# Side-chain replacements in a minibinder against a DinB-like protein

The target is a DinB-like domain-containing protein from Bacillaceae.

Target sequence: MGTLRQFNFSRSSTLRTLEKINENKWGQQPEGFSNTILWNAGHIFAVTEILLSKADSSYTIRQPEWTAFFAPGTSPTDWSVPPPSSKDILEALWDQKTRIREDFFGKTSQSAAESFSIGSHLMDTTSSLIQFATWHEGTHLGIIQALDKIIMIN

Starting binder sequence: MKRATRRGARILLEQGLEMLDPDDPEFYEMARYMMYEIKQQFGGKVTMEEMEEEFEEVLAEYMAR

Predicted complex (target, then binder):
Amino acid sequence: MGTLRQFNFSRSSTLRTLEKINENKWGQQPEGFSNTILWNAGHIFAVTEILLSKADSSYTIRQPEWTAFFAPGTSPTDWSVPPPSSKDILEALWDQKTRIREDFFGKTSQSAAESFSIGSHLMDTTSSLIQFATWHEGTHLGIIQALDKIIMIN
Amino acid sequence: MKRATRRGARILLEQGLEMLDPDDPEFYEMARYMMYEIKQQFGGKVTMEEMEEEFEEVLAEYMAR
């Protein structure tokens, strides 16, 4: 229960921040950067979907075609077709918030279907994977906030 | 690495290290993971070798505080 409450808090903070950012800034690439606010927002969604599918083998990744835009290693410079819009990404982030609660309520202490490690840091439960998703989201929210300020300064 | 890219990288690295507890036994592993996530913001404008060098410099400054 605390795991889902903390995820919900983090996602609400992300959504509140993103909703305040002018739509025209989402696609802008600050001097010296290769990525954008739009990429970072989509990346939060896509990585969270991957982590949820590791937690529960019955979880079906939502918007699987979005991995071509937002998975680790992707970049706006490689996009051959238009990415999802800021509106589409906001809707997906809201839906993901609801679906995580629906799909994982009462189940967060279960063993992960597929574990995930960073060096010796092992994440082998649903709770640990969702908590990692929460931390990962916060890291990218910080990047989004920095990009928003940099774009305004330029 | 161009000046604007180095400046952007340092801003993000410094901000990211503020989120971590240096007394945590997993600190360095998580800091390196954060470096990798930040590197994605610059793509081919910085090599991994350049990012690692910048990371180690920023980390040394952070640990000296």

Every structure and binding outcome here comes from computation, and none from experimental measurement.

## Variant 1: G44D

Binder G44 sits in the loop after helix 2, where it only grazes target S34. The replacement gives a predicted gain, making this variant the incumbent.

D44 makes equally light contact with that serine, while nearby binder Q41 now rests against target N35. Aspartate is less flexible than glycine, so it may steady the loop and help position the end of helix 2.

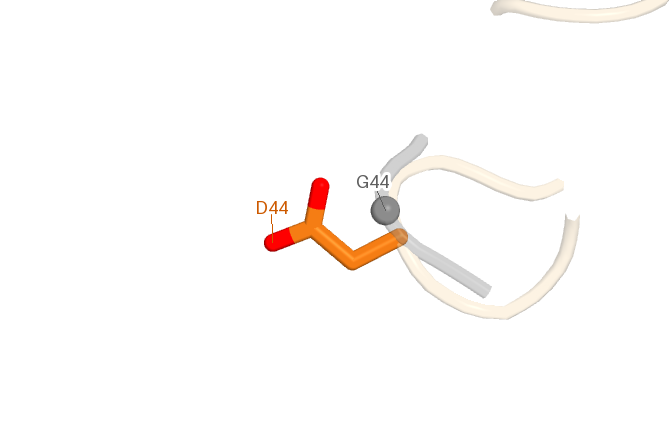
G44D in close-up, with the old residue gray and the new one orange; target residues, blue in these views, are too distant to appear here. Only one of the repeated predictions is pictured each time, with dashes for its possible hydrogen bonds; the description keeps to bonds found in a majority of the models.

## Variant 2: M34E

M34, in binder helix 2, lightly brushes target T139. Putting glutamate there produces a predicted loss, and the incumbent stands.

E34 lies against target W135, but binder L20 loses that tryptophan and binder M30 loses target I118. A carboxylate is costly to shield from water, so it probably suits this hydrophobic neighborhood less well than methionine does.

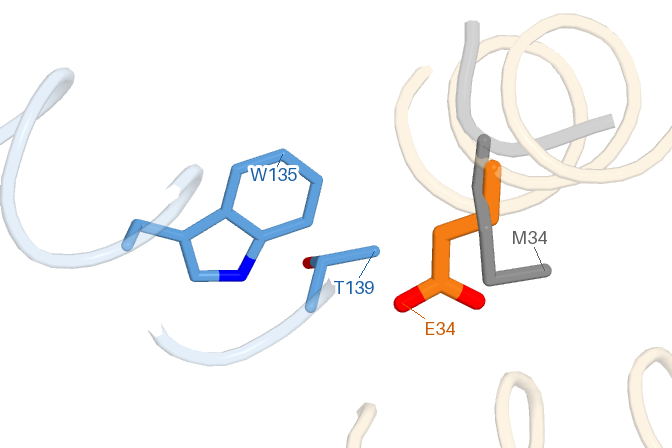
M34E with target W135 and T139.

## Variant 3: A4H and T5P

Both positions are near the start of binder helix 1. A4 leans on target E31, and T5 sits against target G32 and hydrogen-bonds to its backbone. The pair brings a large predicted loss and is discarded.

The binder can no longer be placed reliably, so there are no new contacts to interpret. Proline lacks threonine's hydroxyl and constrains the backbone, while histidine needs much more room than alanine. Either could be responsible.

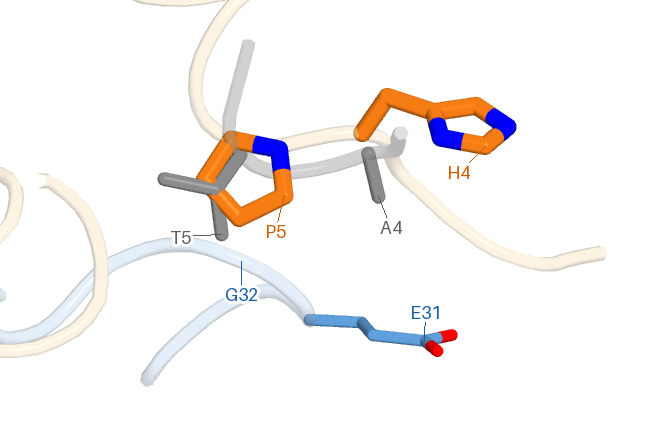
A4H and T5P with target E31 and G32.

## Variant 4: E29D and M51V

E29, in binder helix 2, touches target G119 and hydrogen-bonds to the backbone and side chain of target S120. M51, in binder helix 3, has no lasting contact with the target. Together the replacements yield a large predicted gain, and both join G44D in the new incumbent.

D29 preserves the glutamate's contacts, and V51 stays off the interface. Binder Y33 adds contact with target H136, and binder K45 trades packing against target S34 for a hydrogen bond to it. Binder L20 and Q41 let go of target W135 and N35, respectively.

Aspartate may make the same bonds with less flexibility to give up, and valine could alter how the binder's helices fit together. This variant cannot divide the credit.

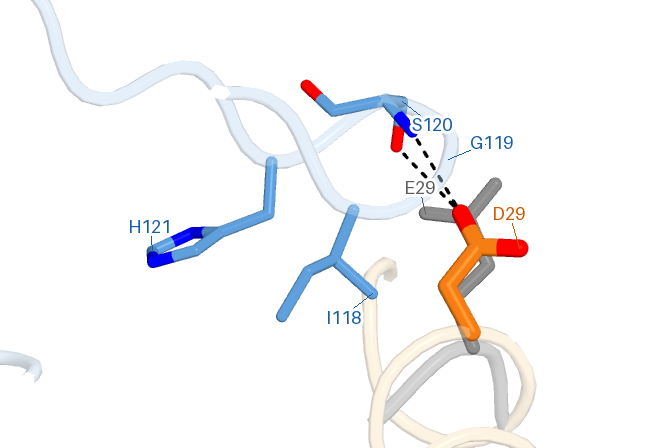
E29D with target I118, G119, S120 and H121.

## Variant 5: M34E

In the updated incumbent, binder M34 has no persistent partner on the target. Glutamate here comes out as a predicted loss and is not kept.

E34 again reaches target W135, this time with no contacts lost elsewhere. The cost may therefore lie in the charge itself, or in removing a methionine that supports the binder's fold.

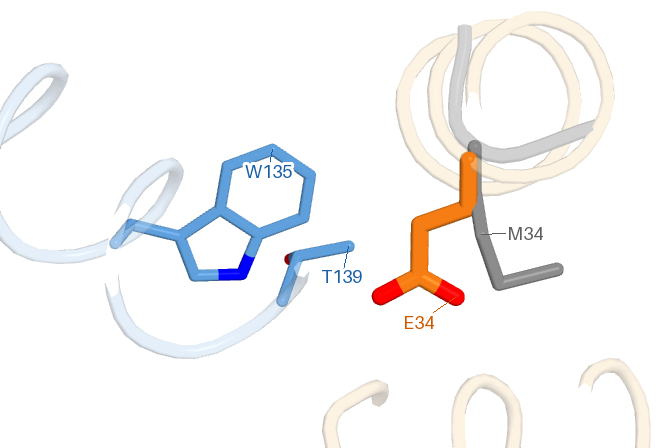
M34E beside target W135 and T139.

## Variant 6: E26S

Binder E26, early in helix 2, lies against target H121 and hydrogen-bonds to it. The result with serine is a predicted gain, so S26 enters the incumbent.

Serine keeps the contact with that histidine but not the hydrogen bond. Meanwhile, the backbone of binder M19 bonds to target W135, binder D29 reaches target I118, and binder M30 meets target F132. The smaller side chain plausibly lets this part of the binder settle more snugly, which would outweigh the lost bond.

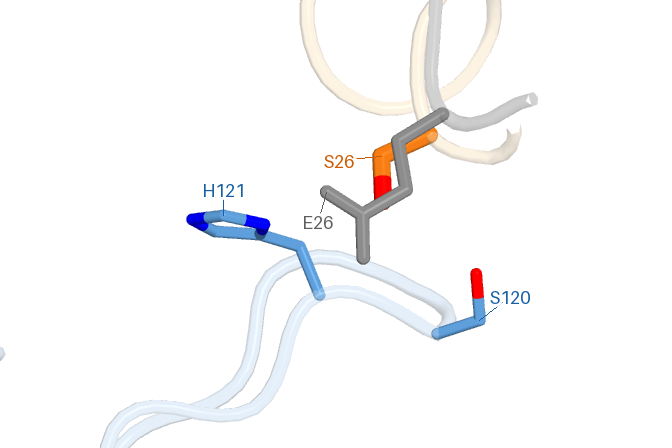
E26S with target S120 and H121.

## Variant 7: K2S and M34E

Neither K2, in the binder's N-terminal loop, nor M34, in its second helix, regularly touches the target. A predicted loss follows, leaving the incumbent in place.

S2 remains out of contact, and E34 sits against target W135. The result resembles that of M34E alone, so there is no sign that K2S compensates for it.

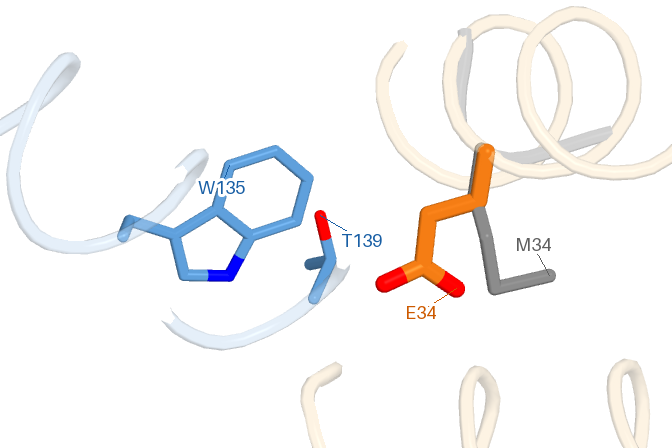
M34E near target W135 and T139.

## Variant 8: Q15V

Q15, in binder helix 1, rests on target G142 and hydrogen-bonds to its backbone. Valine registers a predicted loss, so glutamine stays.

V15 still touches that glycine, and binder L12 picks up target F33, but the hydrogen bond is gone. Glycine leaves the target's backbone accessible to a long polar side chain. Valine cannot bond to it and is also less comfortable in a helix, and either may contribute.

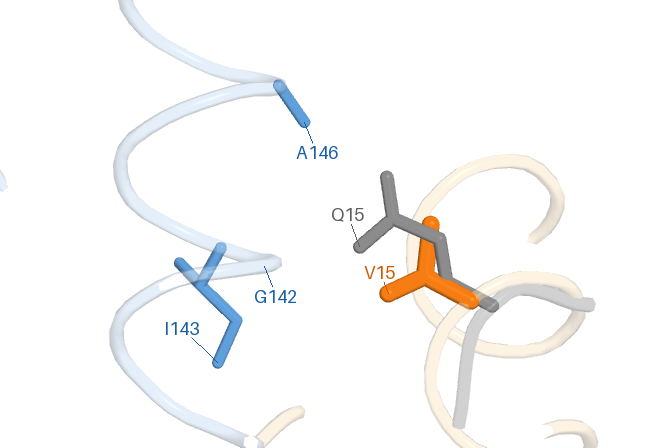
Q15V with target G142, I143 and A146.

## Variant 9: E14R

Binder E14 is in helix 1 and does not engage the target. Reversing its charge leaves predicted binding essentially unchanged, and the incumbent is retained.

R14 finds no partner either, which probably explains the tolerance. Binder L12 again meets target F33, without evident benefit.

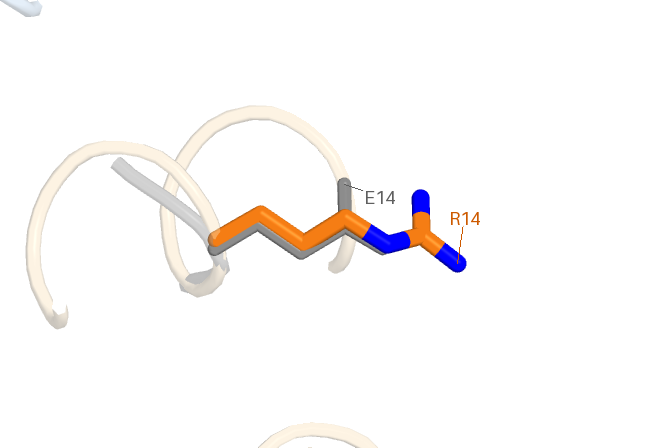
E14R, with no target residue near enough to draw.

## Variant 10: M34E

This variant replaces only binder M34, which makes no sustained target contact in the incumbent carrying S26. The outcome is a predicted loss, and methionine remains.

E34 now touches target T139 as well as W135. Added contact is apparently no help when it brings a charge against a largely nonpolar surface.

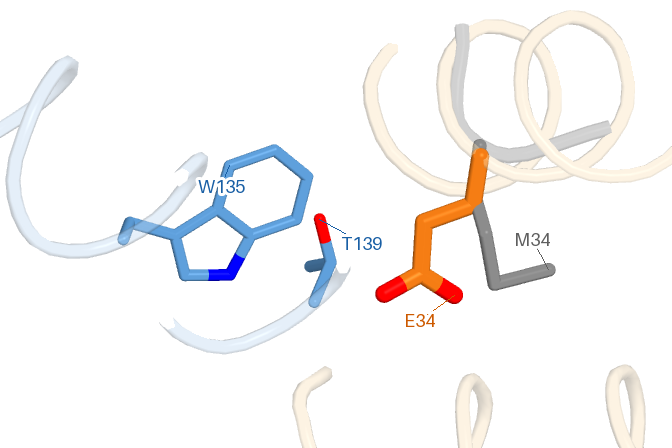
M34E alongside target W135 and T139.

## Variant 11: D29E

Binder D29 lies against target I118 and G119 and hydrogen-bonds to the backbone and side chain of target S120. Restoring the original glutamate leads to a predicted loss, so aspartate is kept.

E29 maintains the hydrogen bonds and the G119 contact, but rests on target S120 instead of I118. Binder S26 loses target H121, while binder L12 gains target F33. The extra methylene may hold helix 2 less snugly against this stretch of the target.

Since V51 is present on both sides of the comparison, aspartate has a predicted benefit of its own in this background. The contribution of V51 remains unknown.

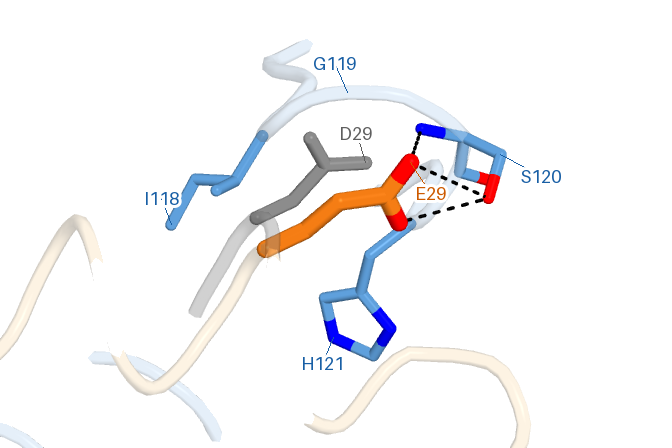
D29E with target I118, G119, S120 and H121.

## Variant 12: I11L and M34E

I11, in binder helix 1, just skims target A146, and binder M34 has no regular target contact. The combination shows a large predicted loss and is dropped.

L11 grazes target A146 and I150, and E34 meets target W135. Binder M19 loses its backbone bond to W135, and binder S26 parts from target H121. The setback exceeds that of M34E alone, so leucine's different shape may compound the disturbance, although I11L is not tested separately.

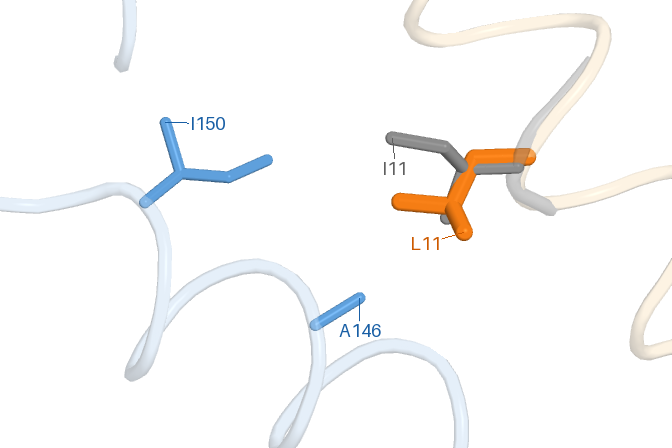
I11L with target A146 and I150.

## Variant 13: Q15V and M34E

Binder Q15 supplies the hydrogen bond and packing at target G142, whereas binder M34 has no consistent partner. Replacing both causes a large predicted loss, and the incumbent holds.

V15 now falls out of contact, while E34 lies against target W135. Binder M19 loses its bond to W135 and its contact with target G138, and binder S26 loses target H121. Each replacement is unfavorable alone, and together they appear to loosen the end of helix 1 and the start of helix 2.

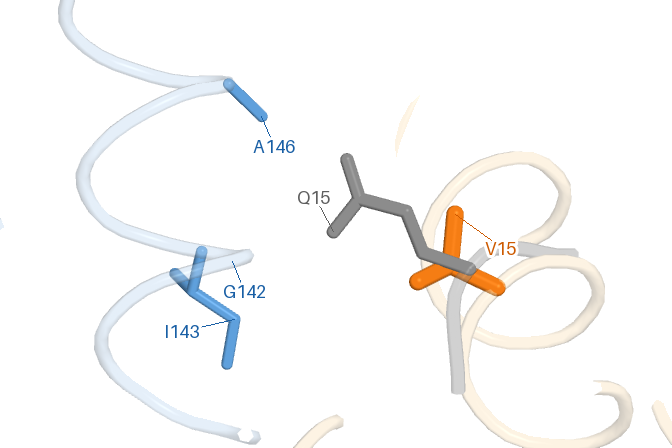
Q15V beside target G142, I143 and A146.

## Variant 14: Q15V and Y28W

The replacement of binder Q15, the partner of target G142, is paired here with one at Y28, a binder helix 2 residue that does not contact the target. Predicted binding is about level with the incumbent, which stays.

V15 touches G142 without a hydrogen bond, and W28 makes no target contact. Target F33 gains binder L12 as a neighbor but loses binder Q41. The contacts do not explain why the penalty of Q15V alone disappears. They do suggest that the glutamine's bond is not indispensable.

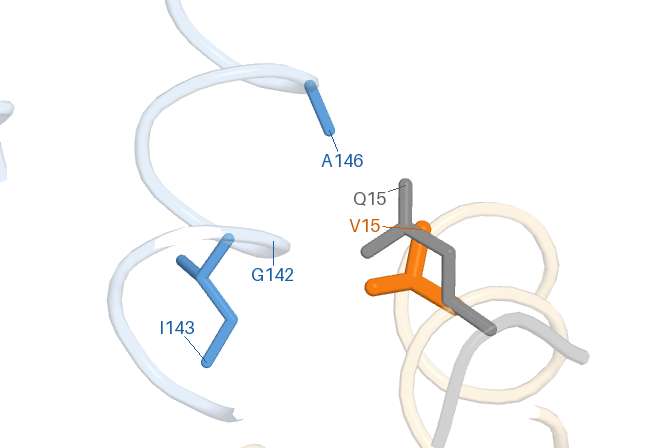
Q15V near target G142, I143 and A146.

## Variant 15: Q40Y and F42T

These positions lie at the end of binder helix 2. Q40 rests against target W39, bonds to the backbone of target G73, and uses its own backbone to bond to target N35. F42 lies on target F33, with its backbone bonded to target S34. The prediction is a large loss, and neither replacement is kept.

No dependable binding arrangement emerges. Tyrosine may be too bulky for the glutamine's site, while threonine removes an aromatic contact and could disturb the helix end that presents the backbone bonds. Their effects cannot be separated.

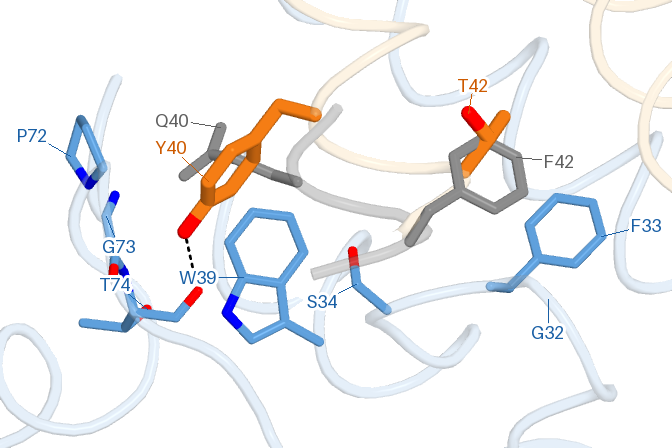
Q40Y and F42T with target G32, F33, S34, W39, P72, G73 and T74.

## Variant 16: Y28W

Binder Y28, which has no target partner, is now replaced by itself. There is no appreciable predicted change, and the incumbent keeps its tyrosine.

W28 also stays clear of the target, and binder L12 gains target F33. Exchanging aromatic rings off the interface seems harmless, but offers no independent gain to account for variant 14.

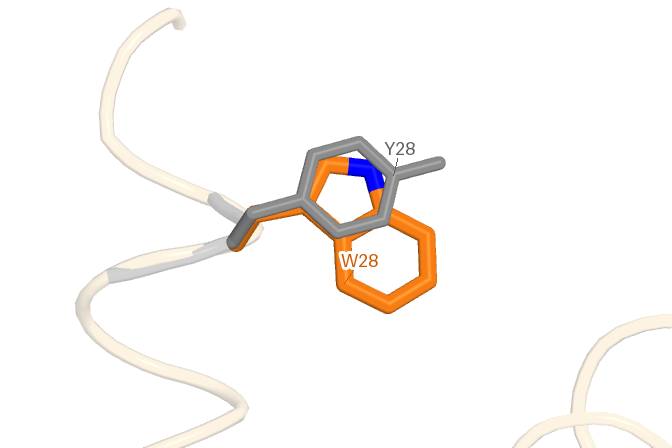
Y28W, with no target residue within drawing range.

## Variant 17: R7E

R7 belongs to binder helix 1 and forms no lasting contact with the target. Glutamate proves neutral in the prediction and is not adopted.

E7 is likewise unpartnered, and the other contacts are unchanged. As at binder position 14, the sign of the charge seems to matter little.

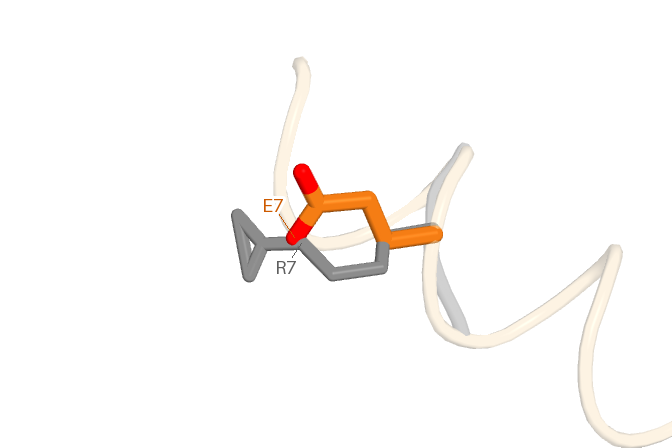
R7E, with no target residue close enough to show.

## Variant 18: M34E and M63K

Binder M34 in helix 2 and M63 near the end of helix 3 both lack regular target contacts. This pairing gives a large predicted loss, so the incumbent is unchanged.

E34 touches target W135, and K63 stays off the interface. As in variants 12 and 13, binder M19 loses its bond to W135 and binder S26 loses target H121. Charging a second nonpolar position might disturb the binder's internal packing, but the effect of M63K alone is unknown.

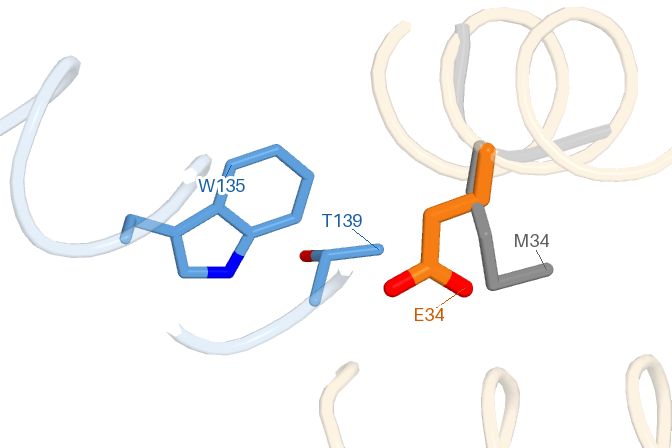
M34E next to target W135 and T139.

## The resulting design

The best design is variant 6, carrying E26S, E29D, G44D and M51V. It shows a large predicted gain over the start, and its interface is modelled with confidence.

Final binder sequence: MKRATRRGARILLEQGLEMLDPDDPSFYDMARYMMYEIKQQFGDKVTMEEVEEEFEEVLAEYMAR

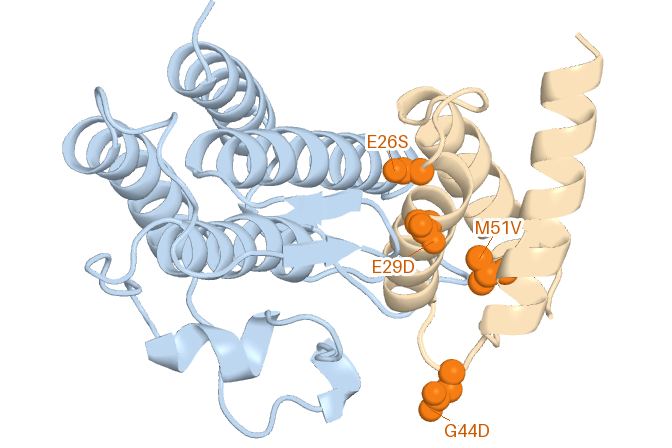
The whole final complex, with the target pale blue, the binder pale orange and the side chains that differ from the start as orange spheres.

## What the predictions favor against this target

Binder helix 2 carries most of the modelled interface. Near its start, the predictions favor short polar side chains: serine at 26 against target H121, and aspartate at 29 bonding to target S120. Binder M30 and Y33 provide hydrophobic and aromatic cover for target I118, F132 and W135, while binder E37 hydrogen-bonds to target H43, H136 and H140. Those three binder positions are never varied, so their importance is inferred from contacts alone.

Further along, binder Y36 and Q40 bond to the backbone of target G73. Binder Q40, Q41, F42 and K45 engage target G32 through N35, combining hydrogen bonds with packing around target F33. Aspartate is favored over glycine at binder position 44.

In binder helix 1, A4 and T5 meet target E31 and G32, L12 covers target I143, and M19 bonds through its backbone to target W135. Glutamine at 15 is the safer choice opposite target G142, though valine is tolerated alongside W28. Binder positions 7, 14 and 28 accept the replacements tried without predicted benefit.

The most consistent thing to avoid is glutamate at binder position 34, beside target W135, which accompanies a predicted loss every time despite adding contact. The predictions also disfavor the longer glutamate at 26 or 29, and strongly disfavor the pairs A4H with T5P and Q40Y with F42T, both of which alter how the binder meets the target loop around G32 and F33.